# Shaping a nanobody against TusB

The starting design is a 118-residue nanobody aimed at TusB, a sulfurtransferase complex subunit from Gammaproteobacteria.

Target: MAVLHILSNPDAAASCLASMADGDALLILGDGAFALANLVPPERSGVIAQDALDRGIALSEGVDRLSYANFVEWVVAYRSSVSWT

Starting nanobody: QVQLVEYGGGSVQAGGYLRLSCVASGSISSILAMGWYRQAPGKERELVASIDLYDNTYYADSVKGRFTISRDNAKNTVYLQMNSLKPEDTAVYYCAALSMLGPVRLYWGQGTQVTVSS

Predicted starting complex, target first:
Amino acid sequence: MAVLHILSNPDAAASCLASMADGDALLILGDGAFALANLVPPERSGVIAQDALDRGIALSEGVDRLSYANFVEWVVAYRSSVSWT
Amino acid sequence: QVQLVEYGGGSVQAGGYLRLSCVASGSISSILAMGWYRQAPGKERELVASIDLYDNTYYADSVKGRFTISRDNAKNTVYLQMNSLKPEDTAVYYCAALSMLGPVRLYWGQGTQVTVSS
């Protein structure tokens, strides 16, 4: 059963990644974008592009670029989610 | 808490138009995006259109060019203008709001019926 992990606190990035199982997805938003400089993105990962740009964080390959408008589909697509705040 | 109330549903003939509105109340400053889902009998709920706090929009392929989502922040309201309606658009339309007040949550309205007759 796949879980959506929502990372909004960059200090929680290590714990979040350690908790992810195969098939889980990572969604990075808000201040979570600061973690992008120091994480190896899982295969299923996305970031709210405008949140990263507003914080001066470069958008790297390996992480899908999303808006909150299409993030809604990710939230609906997974039966459960965990927020890392 | 976020509460959502839909308005504007009804019955129209094919080729007609309707405008839905969704008024948000409660913890509205936590809203990241609002949008419309629809559910026809025997089908799963599907995303129709959404708009986020940055004014990015999304449309399902089946409604592109016919439906337009917009927002009035002063009234905490999103609108769905539905033009060139088809019988396939018949469904209950649900307003949804994506909120982050601590954890991320998705809030739903009670739904409004849209019926398009041929």

The nanobody sits along the target's helical stretch from Tyr68 to Val76. CDR1 and CDR2 gather around its beginning, framework residues lie alongside, and CDR3 reaches across to neighboring strands. Numbering runs sequentially along each chain, and residues are the nanobody's unless marked as the target's.

All structures and binding changes here are computed, with no measurement to confirm them. Each round modifies the reference, the best design so far.

## Round 1: Y58D

Tyr58 in CDR2 rests on target Ala69. What does a small, acidic aspartate do here?

Prediction: The swap is computed to be strongly favorable and becomes the reference. Asp58 hydrogen-bonds to target Asn70, and framework Tyr37 to target Glu73. These polar links probably outweigh the losses, including Tyr54's bond to target Asp51.

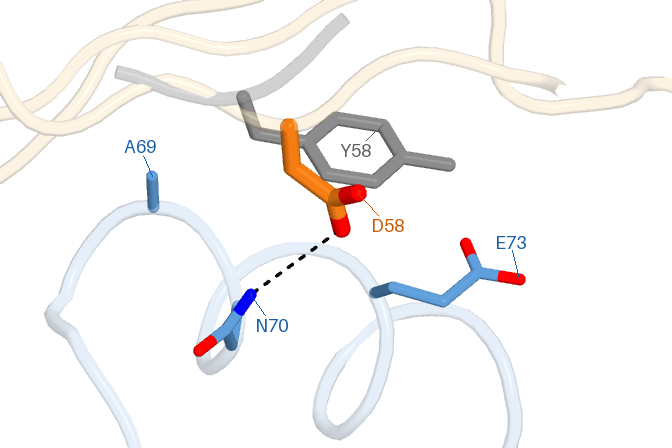
Y58D near target Ala69, Asn70 and Glu73, with the old side chain gray, the new one orange and target residues blue. In every panel, a dashed line is a polar contact in that particular model; the text goes by what most predictions agree on, which may be fewer bonds.

## Round 2: L98I

Leu98 in CDR3 lies against target Phe71, Val72 and Val75. How does its isomer compare?

Prediction: Isoleucine underperforms in silico. It gains target Tyr68 but leaves Val75, while Leu106 loses target Val76. Branching nearer the backbone may loosen the hydrophobic packing in this design.

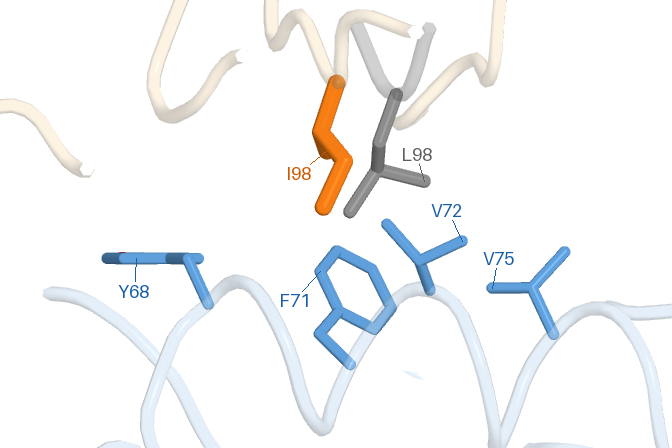
L98I with target Tyr68, Phe71, Val72 and Val75.

## Round 3: M100F

Met100 in CDR3 touches target Leu29. Does an aromatic ring matter?

Prediction: The swap is predicted to be harmless, without a gain. Phe100 keeps that contact and adds target Ser8, suggesting room for either hydrophobic side chain. The reference stays.

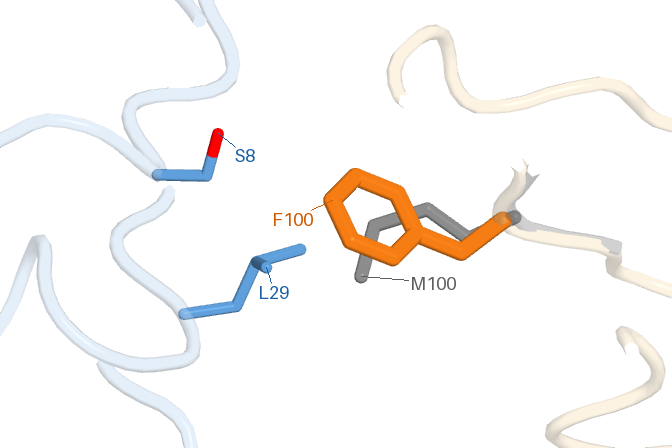
M100F beside target Ser8 and Leu29.

## Round 4: N56D

Asn56 in CDR2 leans on target Ser67. What if it carries a negative charge?

Prediction: Computed binding is essentially unchanged, so Asn56 stays. The similarly shaped aspartate keeps the same contact.

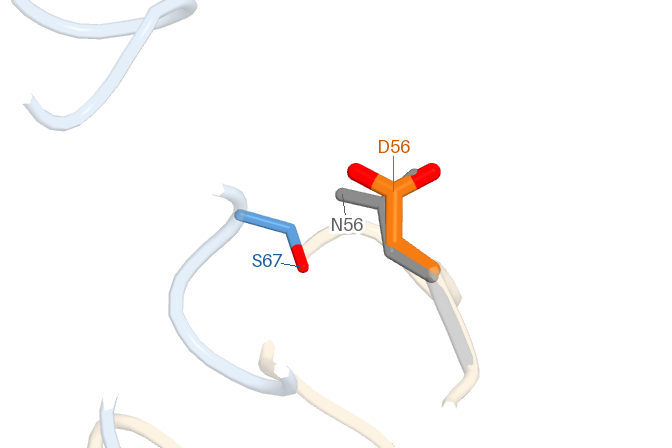
N56D next to target Ser67.

## Round 5: L106A

Leu106 in CDR3 covers target Val75 and Val76. What follows from trimming it to alanine?

Prediction: This is expected to be a much weaker binder. Ala106 only grazes target Val75, Tyr37 and Val104 lose their hydrogen bonds, and Asp58 sits near the like charge of target Glu73. Leucine's bulk probably steadies the wider interface.

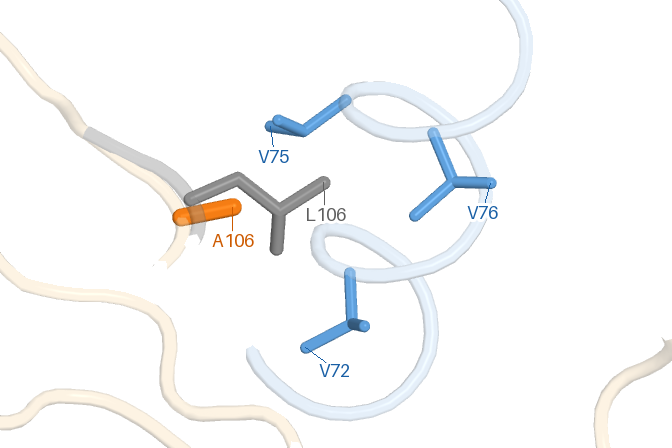
L106A with target Val72, Val75 and Val76.

## Round 6: D52I, L53D, Y54S, G102A

Asp52 hydrogen-bonds to the backbone of target Tyr68 and Ala69. Leu53 and Tyr54 also meet target Tyr68, Tyr54 reaches target Gln50, and Gly102 brushes target Thr85. How do these four swaps fare?

Prediction: Together they are predicted to be very harmful, leaving no reliable binding pose. Isoleucine cannot make aspartate's side-chain hydrogen bonds, but no swap can be singled out.

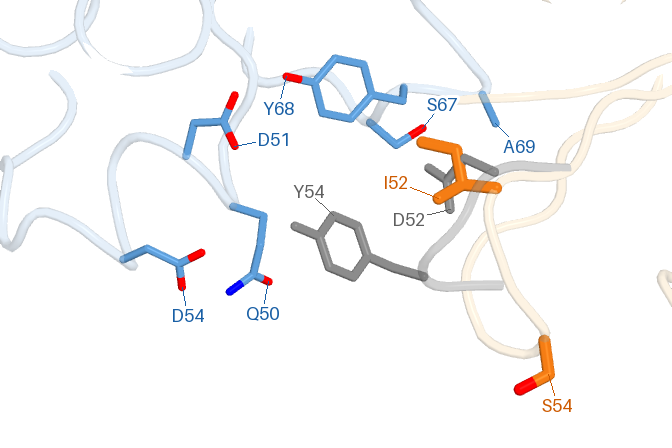
D52I and Y54S overlaid on the earlier pose, near target Gln50, Tyr68 and Ala69.

## Round 7: S50M, N56H, T57I, L106Y

Ser50 hydrogen-bonds to the backbone of target Ala69, which Thr57 skims. Asn56 meets target Ser67, and Leu106 target Val75 and Val76. What do larger side chains bring?

Prediction: The set is predicted to weaken binding. Met50 reaches target Val72 but gives up the hydrogen bond, and Tyr106 loses target Val76. Either loss could contribute.

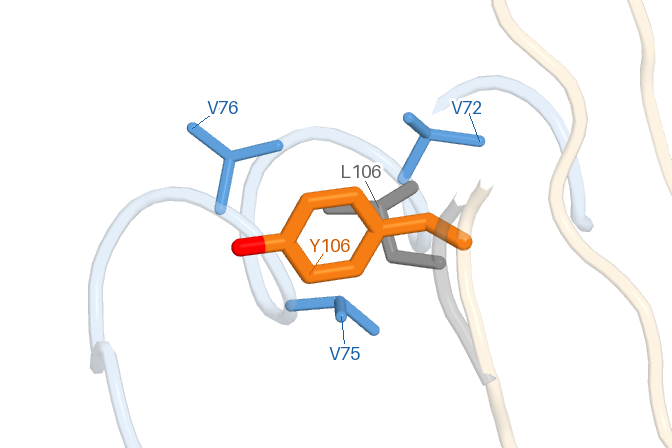
L106Y with target Val72, Val75 and Val76.

## Round 8: D52W

Asp52 nestles against target Tyr68 and Ala69, bonding to their backbone. Can tryptophan take its place?

Prediction: The variant underperforms badly in silico and finds no dependable pose. Aspartate probably caps the exposed backbone NH groups where the target helix begins, a job this bulky ring cannot do.

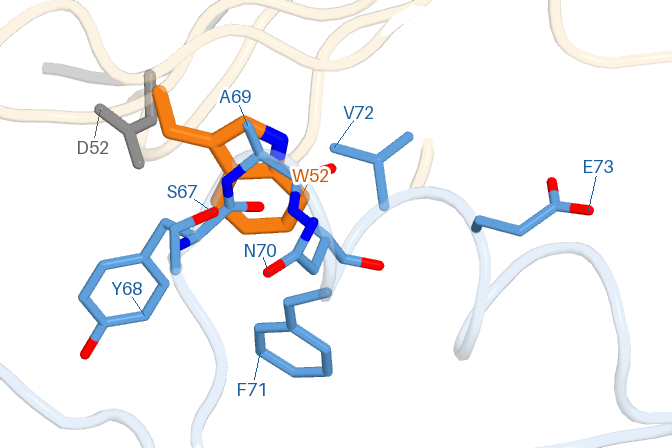
D52W overlaid on the earlier pose, near target Tyr68, Ala69 and Asn70.

## Round 9: S50T, D55G, M100F, P103G

Ser50 bonds to target Ala69, and Met100 contacts target Leu29. Asp55 has no lasting partner, and Pro103 grazes target Ser83. What does this combination do?

Prediction: It is predicted to strengthen binding, and all four swaps enter the reference. Thr50 keeps the hydrogen bond and adds target Val72, plausibly through its extra methyl. Phe100 again reaches target Ser8, and the glycines may let the loops adjust. Credit cannot be assigned, though M100F alone made little difference.

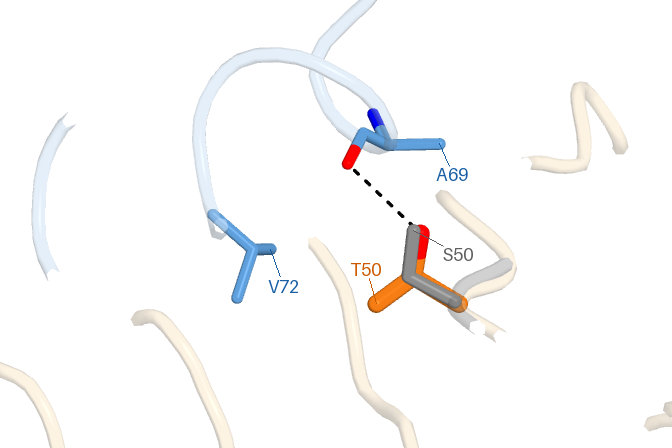
S50T beside target Ala69 and Val72.

## Round 10: D52L, Y54N, T57A, F100W

Asp52 bonds to the target helix, Tyr54 meets target Gln50 and Tyr68, Thr57 skims target Ala69, and Phe100 touches target Ser8 and Leu29. What happens when all four change?

Prediction: The result is computed to be highly unfavorable, with no trustworthy pose. Losing Asp52's hydrogen bonds is one possible cause.

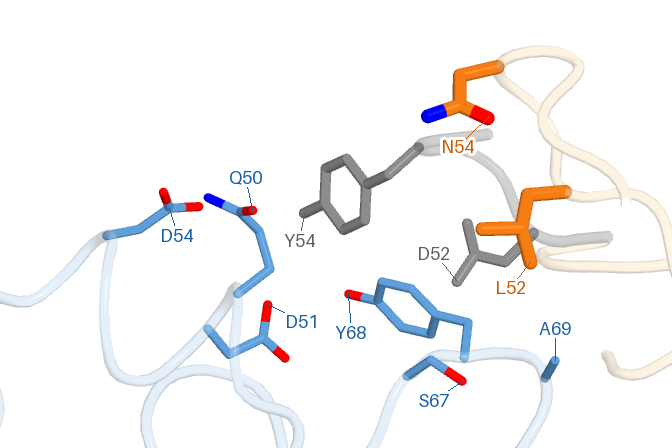
D52L and Y54N near target Gln50, Tyr68 and Ala69.

## Round 11: N56D

Asn56 still rests on target Ser67. How does aspartate fare in the updated reference?

Prediction: The swap is again computed to be neutral and is not kept. The contact persists, apparently indifferent to the charge.

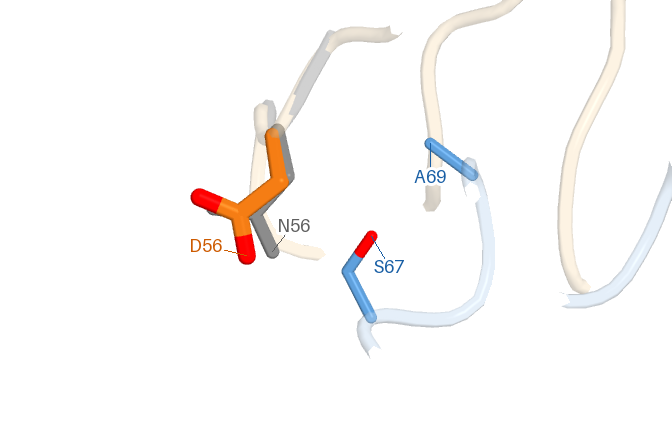
N56D with target Ser67 and Ala69.

## Round 12: I51V, D52I, Y54L, V104H

Ile51 brushes target Ala69, while Asp52 and Tyr54 meet target Tyr68. Val104 lies on target Ile6 and Phe71, its backbone bonded to target Ser83. How does this set compare?

Prediction: A far weaker binder is expected, and its placement is uncertain. Asp52 is gone again, and polar histidine may also suit Val104's hydrophobic site poorly.

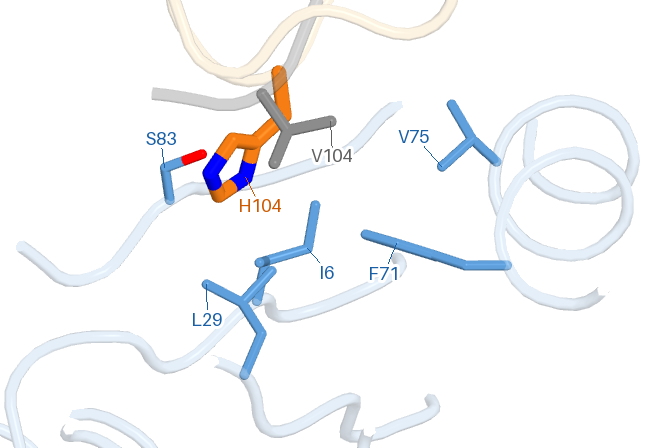
V104H overlaid on the earlier pose, near target Ile6, Phe71 and Ser83.

## Round 13: A33L, T50I, L98M, G103D

Ala33 in CDR1 touches target Tyr68, and Thr50 bonds to target Ala69. Leu98 sits on target Phe71, Val72 and Val75, and Gly103 skims target Ser83 and Thr85. What do these replacements do?

Prediction: They are predicted to weaken binding sharply, and no convincing pose emerges. Crowding at position 33 or losing Thr50's hydroxyl could be responsible, though neither is tested alone.

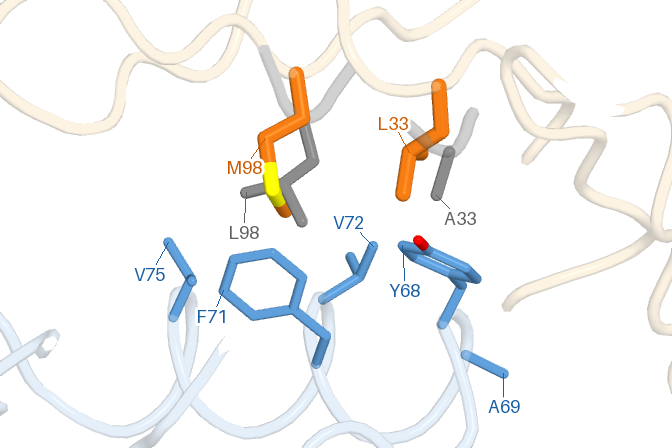
L98M and A33L with target Tyr68, Phe71, Val72 and Val75.

## Round 14: D52E, Y54V, L98F, V104Y

Asp52 and Tyr54 contact target Tyr68, while Leu98 and Val104 share target Phe71. What comes of a longer acid, a smaller residue 54 and two new rings?

Prediction: The variant falls far short in silico, without a settled pose. Glutamate may be too long to cap the helix, or the rings may crowd target Phe71.

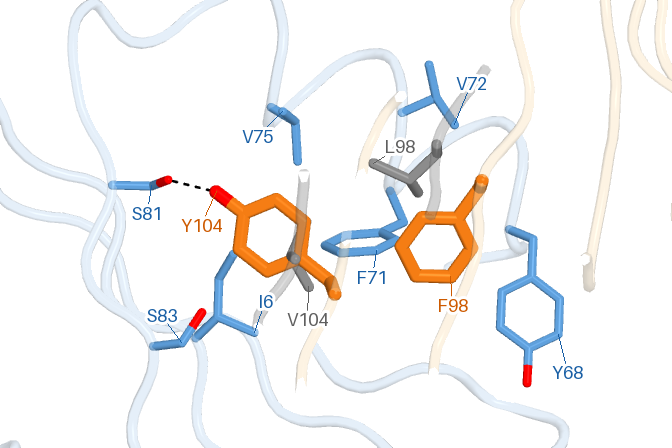
V104Y and L98F overlaid on the earlier pose, near target Ile6, Phe71 and Val75.

## Round 15: L32Y, Y54K, N56S, L106D

Leu32 and Tyr54 touch target Tyr68, Asn56 meets target Ser67, and Leu106 covers target Val75 and Val76. How do more polar side chains fare?

Prediction: The group is predicted to be severely harmful and yields no credible pose. Placing aspartate's charge against two valines is a likely cost, although the other swaps may share the blame.

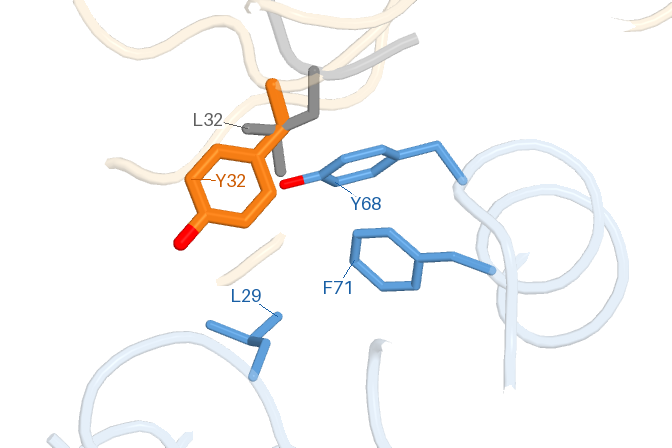
L32Y with target Leu29, Tyr68 and Phe71.

## Round 16: L98I

Leu98 still contacts target Phe71, Val72 and Val75. What does isoleucine do alongside the round 9 swaps?

Prediction: It outperforms the reference in silico and is kept. Unlike in round 2, Ile98 retains all three partners. These match leucine's, so contacts alone do not explain the gain. The round 9 swaps may have altered the fit.

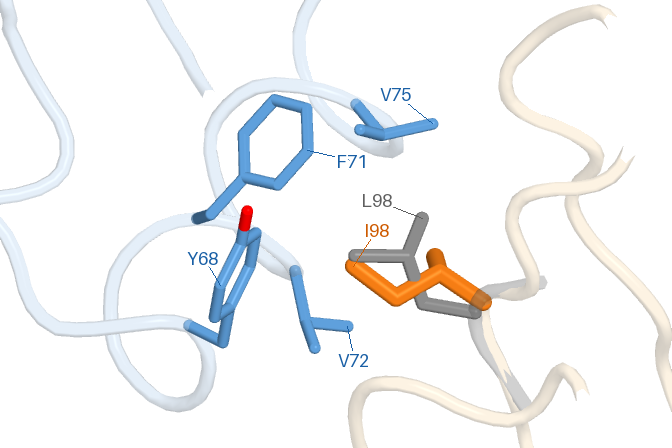
L98I with target Tyr68, Phe71, Val72 and Val75.

## The resulting design

The best design carries S50T, D55G, Y58D, L98I, M100F and P103G. It has a confidently modelled interface and is predicted to bind far more strongly than the starting nanobody.

Final nanobody: QVQLVEYGGGSVQAGGYLRLSCVASGSISSILAMGWYRQAPGKERELVATIDLYGNTDYADSVKGRFTISRDNAKNTVYLQMNSLKPEDTAVYYCAAISFLGGVRLYWGQGTQVTVSS

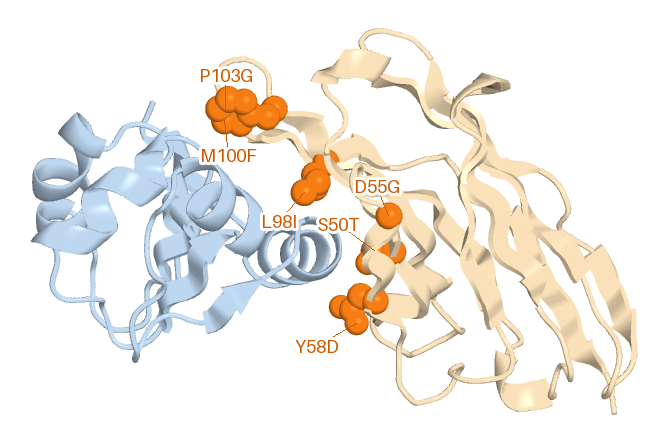
The final complex, with the target pale blue, the nanobody pale orange and changed side chains as orange spheres.

## What TusB wants from a binder

The predictions favor compact hydrogen-bonding side chains where the target helix begins: Asp52 and Thr50 against the backbone of target Tyr68 and Ala69, and Asp58 against target Asn70. Every variant lacking Asp52 loses its pose, though only tryptophan is tested alone.

Farther along, they favor aliphatic side chains on target Phe71, Val72, Val75 and Val76: Leu106, and isoleucine or leucine at 98 depending on the surrounding sequence. Tyr37 and Val104 add packing and hydrogen bonds. Position 56 accepts asparagine or aspartate, and position 100 methionine or phenylalanine.

The predictions argue against replacing Asp52, shrinking Leu106, or changing several contact residues at once around target Tyr68 and Phe71.